# Designing a nanobody against an HPr-rel-A system PqqD family protein

The target was an HPr-rel-A system PqqD family protein from Bacteroidota, possibly just one domain of it.

Target sequence: MKINENLAISESGFLFNPSTGESFTVNPIGAEIIELMKEGKTEAEISEKIIKSYEVDIKTLQKDLHDFSEILRHHQLLDQYEETKN

Starting nanobody, numbered sequentially along the chain: QVQLVESGGGLVQAGGSLRLSCAASGSVSSRSIRGWYRQAPGKQRDFLAVIDSGGSTSYADSVKGRFTISRDNAKNTAYLQMNSLKVEDTAVYYCAARHPFLRTYNYWGQGTQVTVSS

Folding the sequences together gives this model.
Amino acid sequence: MKINENLAISESGFLFNPSTGESFTVNPIGAEIIELMKEGKTEAEISEKIIKSYEVDIKTLQKDLHDFSEILRHHQLLDQYEETKN
Amino acid sequence: QVQLVESGGGLVQAGGSLRLSCAASGSVSSRSIRGWYRQAPGKQRDFLAVIDSGGSTSYADSVKGRFTISRDNAKNTAYLQMNSLKVEDTAVYYCAARHPFLRTYNYWGQGTQVTVSS
């Protein structure tokens, strides 16, 4: 997965997609996750970094992270998975 | 796909009570923040109540003391107990949820009508 390179995030967690004109706001942990996504981290790598500051079990974090990724993808803030099916 | 479904609306006389339910599908995180809003015809959608995953609540002044939000995390369901209903409480009532990583609501129900007659 790959974050949309046009995505802008403010210090307050405001997100704007200039391609769609859509906006929404993340909280601080959401903003940290988006920065890790911009660095090319996998969901597993993000989970390992966040788990200690989130104070939930790893399975709950992984589900919340996956759901968050699907929310971002639905709003065209993640690039579509570039899987080749020849 | 429907993520939140309200139920429990209907017709009630002033002074009466109703309990609204908002069932969330399994795709909605059990840690989501849950809220209730309402909208009367020709008016903007008004905040009523919010409850976080730990059970902490906040209410609009117009309903404080009359409405109680609660949640059952095992059922992934939020409730709005409405007591001492007034004609001005007549509206479509919406439940909402926001993902634990968002500040804004990302799921809304379809709404349930509450009509309070005098």

Every structure and binding outcome here was computed, not measured.

## The binder's CDR3 loop

Scoring Thr104His suggested unchanged binding to the target. The binder's Thr104 only grazed Phe24 and Thr25, on a target strand. Histidine rested its ring against Phe24 and formed a hydrogen bond to the Thr25 backbone, but the extra contact brought no clear benefit. The starting sequence remained the parent, the best design so far and the base for the next change.

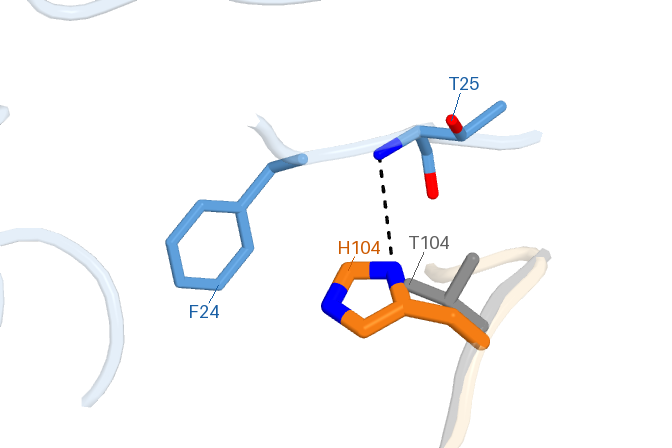
Thr104His beside target Phe24 and Thr25, with the old side chain in gray, the new one in orange and the target's residues in blue. In every panel, a dashed line is a polar contact in that particular model; the description keeps to bonds found in a majority of the models.

When introduced into this binder, Pro100Tyr had no real effect on predicted binding. Both residues hydrogen-bonded to target Asn27 through their backbone, which may explain why such different side chains were interchangeable. Elsewhere, binder Arg31 met target Asp64 and binder Thr104 gained a backbone hydrogen bond with target Thr25. Binder Ser29 lost its bond to Asp64, and Leu102 lost touch with target Val26. Proline stayed.

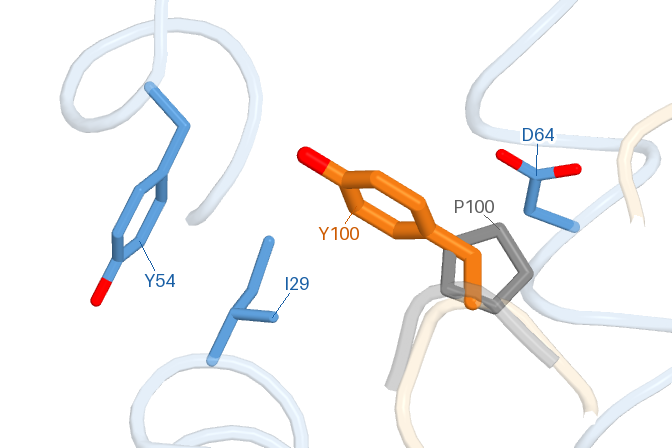
Pro100Tyr, with target Ile29, Tyr54 and Asp64.

In terms of predicted binding, Phe101Trp made the binder superior to the parent. The binder's Phe101 sat in a largely hydrophobic pocket between target helices, against Ile29, Gly30, Ile33, Tyr54, Asp64 and Phe68, while its backbone bonded to that of Asn27. Tryptophan kept all of this, reached the target's Leu61 and Leu65, and added a hydrogen bond to Tyr54.

The binder's Thr104, Ser29 and Leu102 gained and lost the same contacts as in the neutral Pro100Tyr design, so the improvement probably came from the larger ring filling the pocket more completely. This design became the parent.

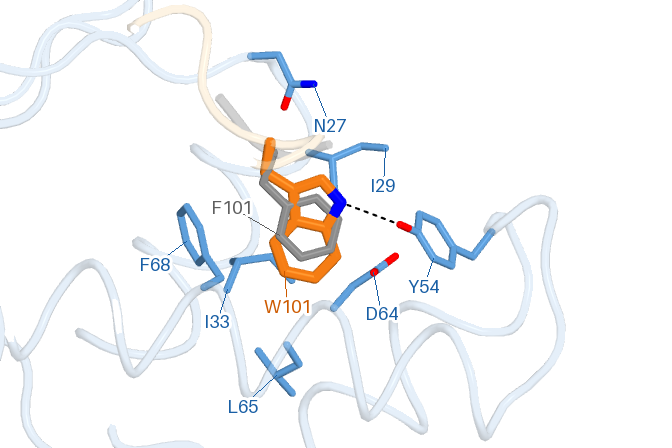
Phe101Trp among target Asn27, Ile29, Ile33, Tyr54, Asp64, Leu65 and Phe68.

## Along the target's strand

There was reason to expect that Thr104Pro made binding much weaker. In the parent, binder Thr104 paired backbone to backbone with target Thr25, and its side chain also bonded to that residue's backbone. Proline has neither an amide hydrogen nor a hydroxyl to offer. The variant could not be placed reliably on the target, however, so lost hydrogen bonding was only a likely explanation. The change was dropped.

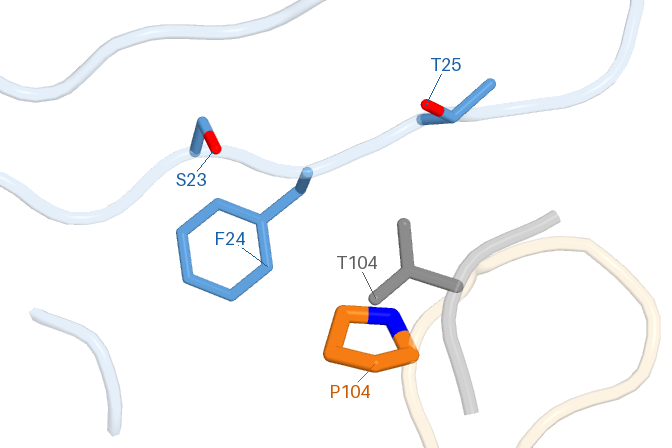
Thr104Pro, with target Ser23, Phe24 and Thr25.

The Asn106Leu variant gave a predicted gain in affinity. Farther along CDR3, the binder's Asn106 had only brushed target Ile71, whereas leucine settled against target Phe24. An aromatic ring is a natural partner for a nonpolar side chain, and covering it plausibly extended the hydrophobic interface. Leu106 joined Trp101 in the new parent.

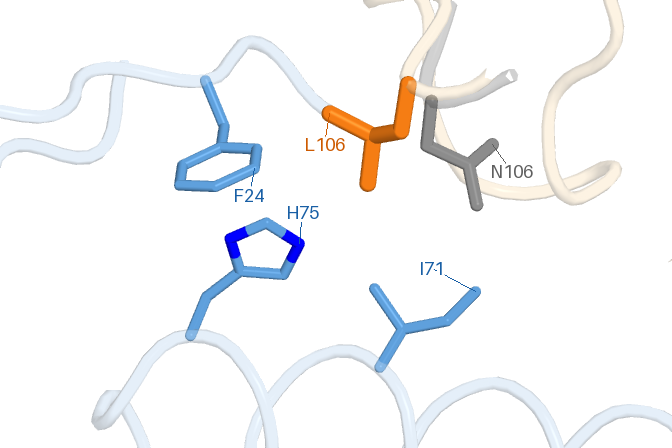
Asn106Leu near target Phe24, Ile71 and His75.

For Arg103His, the predicted binding was unchanged relative to the parent. The binder's Arg103 lay along target Thr25, Val26 and Asn27, with a backbone hydrogen bond to Thr25. Histidine preserved that bond and gave up only the Val26 contact, which neighboring binder Leu102 picked up. Arginine's charge seemed dispensable, but with nothing gained, it stayed.

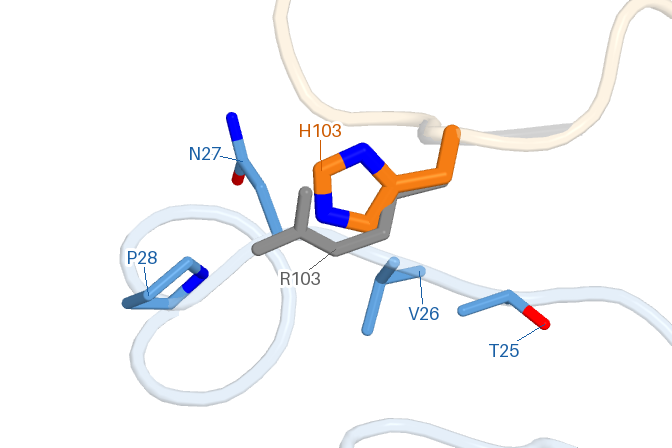
Arg103His alongside target Thr25, Val26, Asn27 and Pro28.

Scoring Thr104Pro, this time in the parent carrying Leu106, suggested far poorer binding. The binder's threonine had leaned on target Phe24 as well as hydrogen-bonding to Thr25. Proline still touched Thr25, but the hydrogen bonds and the Phe24 contact were gone. Since histidine had been tolerated here earlier and could also bond to Thr25, the position seemed to need hydrogen bonding and a suitable backbone shape more than threonine itself. The parent was kept.

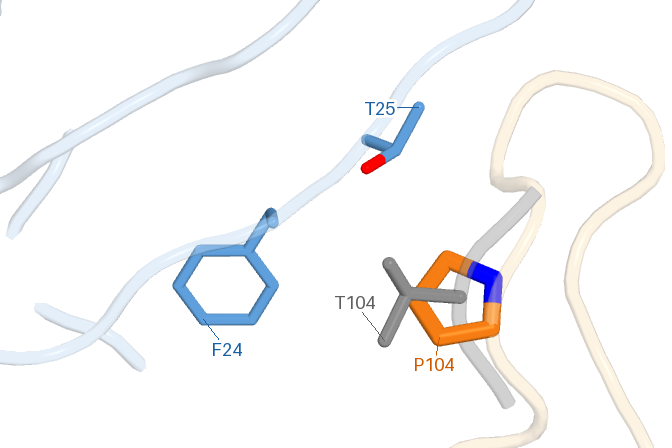
Thr104Pro next to target Phe24 and Thr25.

Introducing Arg103Leu left predicted binding about where it was. Leucine reproduced arginine's contacts with target Thr25, Val26 and Asn27, including the backbone bond to Thr25. Charged, aromatic and aliphatic side chains had now performed alike at binder position 103, suggesting that its main chain did the important work. The change was not carried forward.

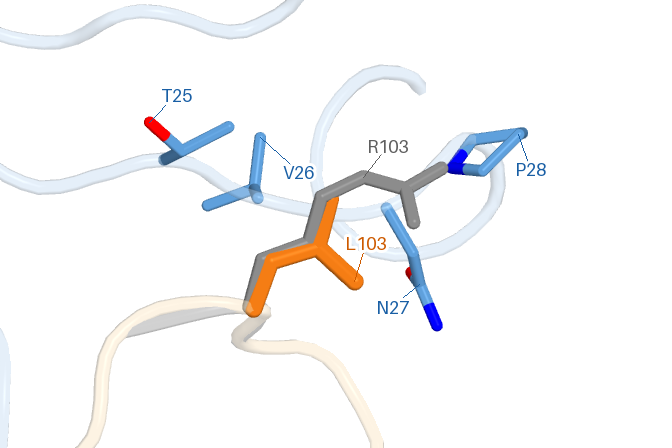
Arg103Leu alongside target Thr25, Val26, Asn27 and Pro28.

## The helical face and its pocket

As a binder of this target, the Arg31Thr design was predicted to be on par with the parent. In CDR1, Arg31 lay against target Thr60 and Lys63 and formed a salt bridge with Asp64. Threonine lost Thr60, kept Lys63 and replaced the salt bridge with a hydrogen bond, while binder Ser29 gained a bond to target Asp67. Salt bridges near solvent often add little, and these polar contacts may have been an even trade. Arg31 was retained.

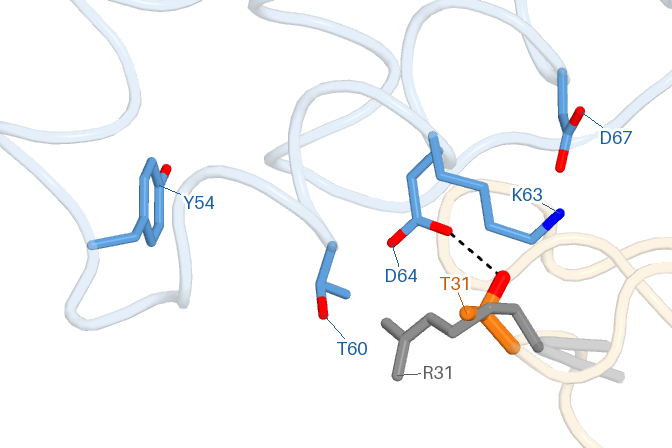
Arg31Thr, with target Tyr54, Thr60, Lys63, Asp64 and Asp67.

Leu102Glu was expected to make binding weaker. The binder's Leu102, in CDR3, nestled against target Phe68 and Ile71, and glutamate held on to Ile71 alone. A carboxylate is costly to strip of water beside such greasy residues, which probably compounded the loss of Phe68. New contacts from binder Ser29 to target Asp67 and from binder Leu106 to target His75 did not make up the difference, and leucine stayed.

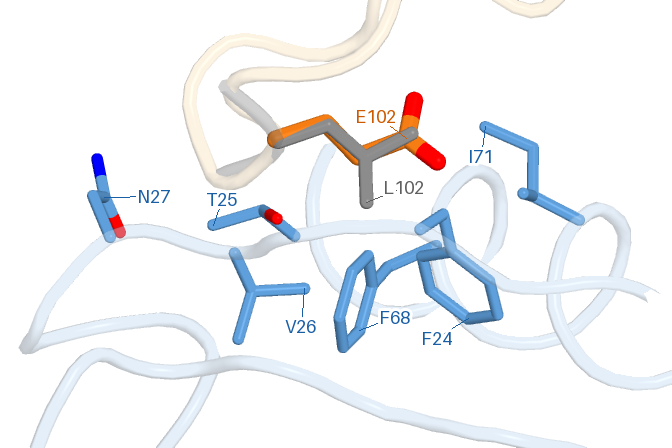
Leu102Glu among target Phe24, Thr25, Val26, Asn27, Phe68 and Ile71.

The Ser29Arg variant came out level with the parent in predicted affinity. The binder's Ser29 made only glancing contact with target Lys63 and Asp67, and arginine did no more. A salt bridge to Asp67 might have seemed within reach, but none appeared in the model. The parent stood.

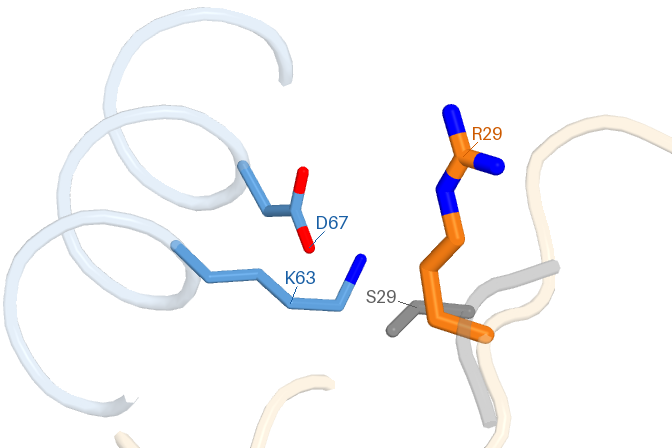
Ser29Arg near target Lys63 and Asp67.

With Trp101Met, the prediction was weakened binding relative to the parent. Methionine kept the backbone bond to target Asn27 and still touched Gly30, Ile33, Asp64 and Phe68. It lost the target's Ile29, Leu61 and Leu65, along with all contact with Tyr54. Being hydrophobic was apparently not enough: a slim, flexible chain could not fill the space as the broad indole ring did. Tryptophan was kept.

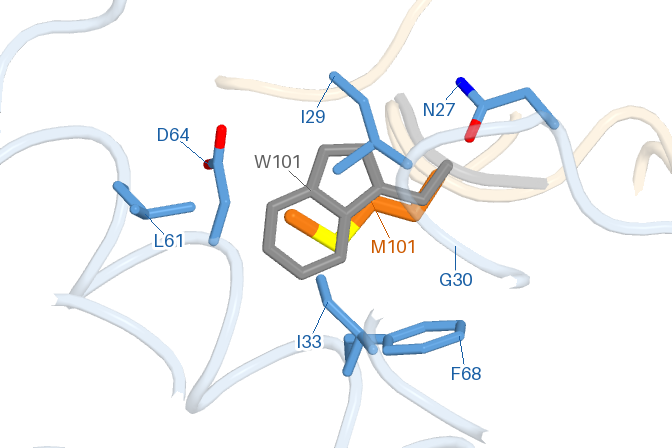
Trp101Met among target Asn27, Ile29, Gly30, Ile33, Leu61, Asp64 and Phe68.

## From the base of CDR3 to its tip

Scoring Tyr107Gln suggested much poorer binding. Neither residue made consistent contact with the target, so direct interactions did not explain the result. The losses appeared elsewhere: binder Thr104 gave up its backbone bond with target Thr25 and its contact with Phe24, and binder Arg31 left target Lys63. The tyrosine may have braced CDR3 in a shape that fitted the target's strand. It remained in the parent.

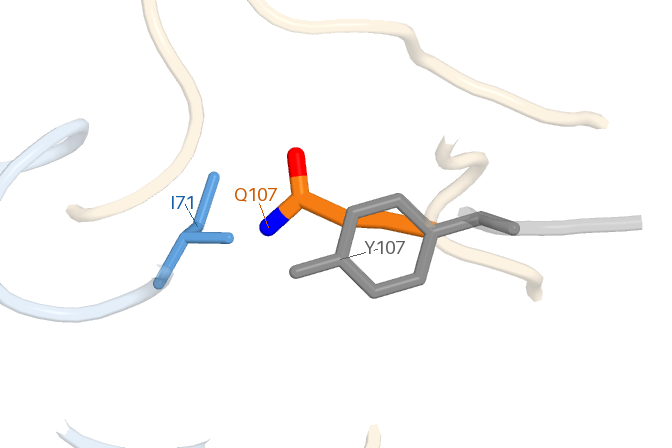
Tyr107Gln, with target Ile71.

When placed in this binder, Leu102Met made no appreciable difference to predicted binding. Methionine preserved leucine's contacts with target Phe68 and Ile71 and also reached Phe24. Set beside the glutamate result, this suggested that binder position 102 needed a nonpolar side chain but was relaxed about its exact shape. Leucine stayed.

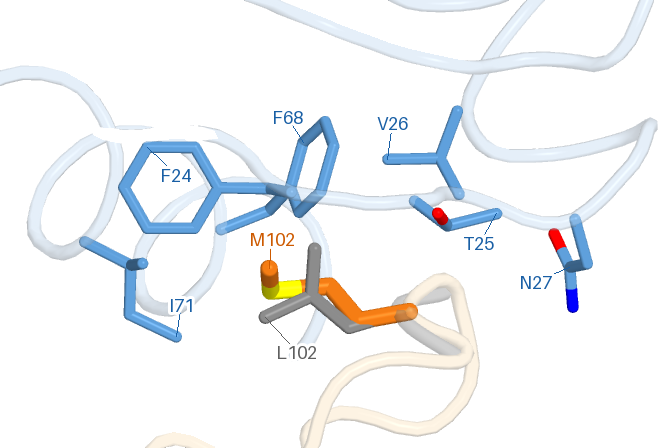
Leu102Met among target Phe24, Thr25, Val26, Asn27, Phe68 and Ile71.

In predicted binding, Trp101Ser left the binder far inferior to the parent. Serine maintained the backbone bond with target Asn27, but of all the residues that had surrounded tryptophan, it touched only Phe68. The backbone bond evidently could not compensate for a nearly empty pocket. Serine cost more than methionine had, consistent with a need for nonpolar bulk, and the change was discarded.

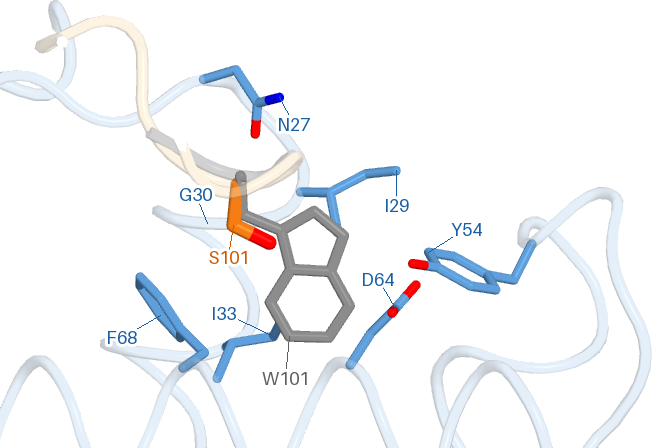
Trp101Ser among target Asn27, Ile29, Gly30, Ile33, Tyr54, Asp64 and Phe68.

## CDR1 beside Lys63 and Asp67

There was reason to expect that Ser29Ala made binding neither stronger nor weaker. Alanine lost serine's fleeting contacts with target Lys63 and Asp67, while the backbone of binder Ser27 gained a hydrogen bond to Lys63. The hydroxyl at position 29 seemed to contribute little, and the parent was unchanged.

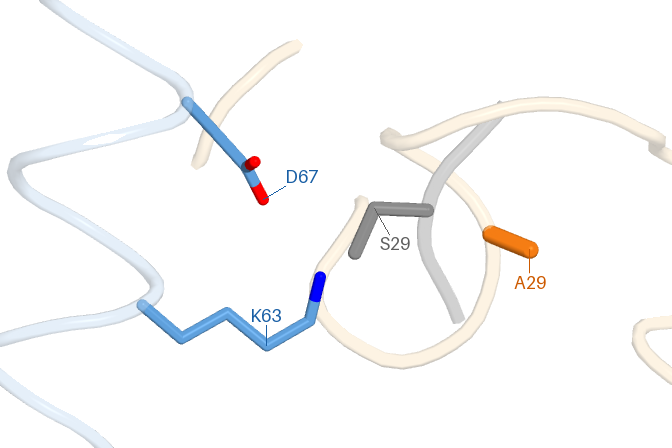
Ser29Ala near target Lys63 and Asp67.

The Ser29Leu variant showed a gain in predicted affinity. Where serine had skimmed target Lys63 and Asp67, leucine made no lasting contact at all, but its neighbors did. Binder Ser27 formed a backbone hydrogen bond to Lys63, and binder Val28 came to rest on target Asp67 and Ile71.

Alanine had produced the Ser27 bond without a benefit, and neither alanine nor arginine had brought Val28 into play. Leucine therefore probably helped indirectly, by favoring a CDR1 shape that laid Val28 against the helix. The change was kept.

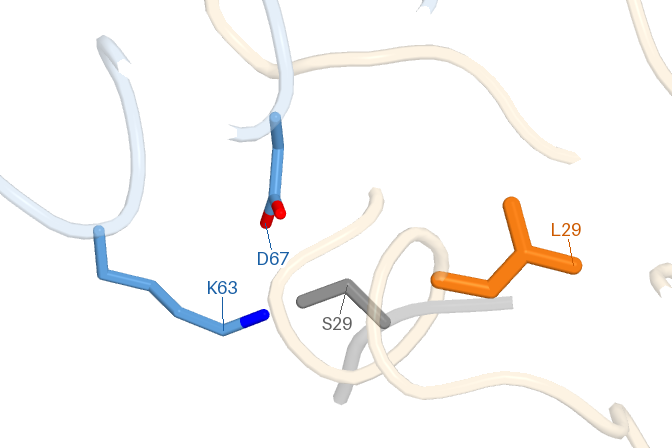
Ser29Leu near target Lys63 and Asp67.

## The resulting complex

The best design overall was Ser29Leu + Phe101Trp + Asn106Leu. It was predicted to bind far better than the starting nanobody, with a confidently modelled interface.

Final sequence: QVQLVESGGGLVQAGGSLRLSCAASGSVLSRSIRGWYRQAPGKQRDFLAVIDSGGSTSYADSVKGRFTISRDNAKNTAYLQMNSLKVEDTAVYYCAARHPWLRTYLYWGQGTQVTVSS

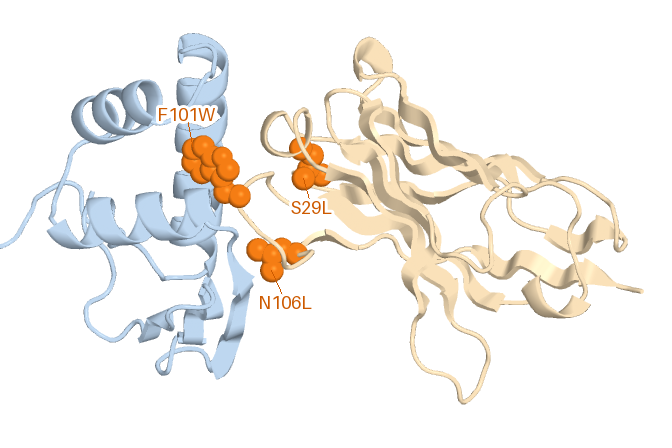
The whole final complex, with the target in pale blue, the binder in pale orange and the side chains that differ from the start as orange spheres.

## What this target wants from a binder

Above all, the predictions favored a large aromatic side chain at binder position 101, filling the pocket lined by target Ile29, Gly30, Ile33, Leu61, Asp64, Leu65 and Phe68. Tryptophan did best, although its hydrogen bond to Tyr54 was absent from the final model. Around it, they favored nonpolar residues: leucine or methionine at 102 against target Phe68, and leucine at 106 against target Phe24 and His75. Binder His99 also lay against target Asp64, Asp67, Phe68 and Ile71, but was never varied.

The models also relied on backbone hydrogen bonds, from binder positions 100 and 101 to target Asn27 and from 103 and 104 to target Thr25. Side chains at 100 and 103 tolerated the replacements tried, as did 31 in CDR1. Leucine at 29 and tyrosine at 107 appeared to matter mainly by shaping their loops, though Tyr107 did touch target Ile71 in the final complex.

The predictions argued against shrinking the side chain at binder position 101, placing a negative charge at 102, putting proline at 104, or trading the aromatic ring at 107 for glutamine.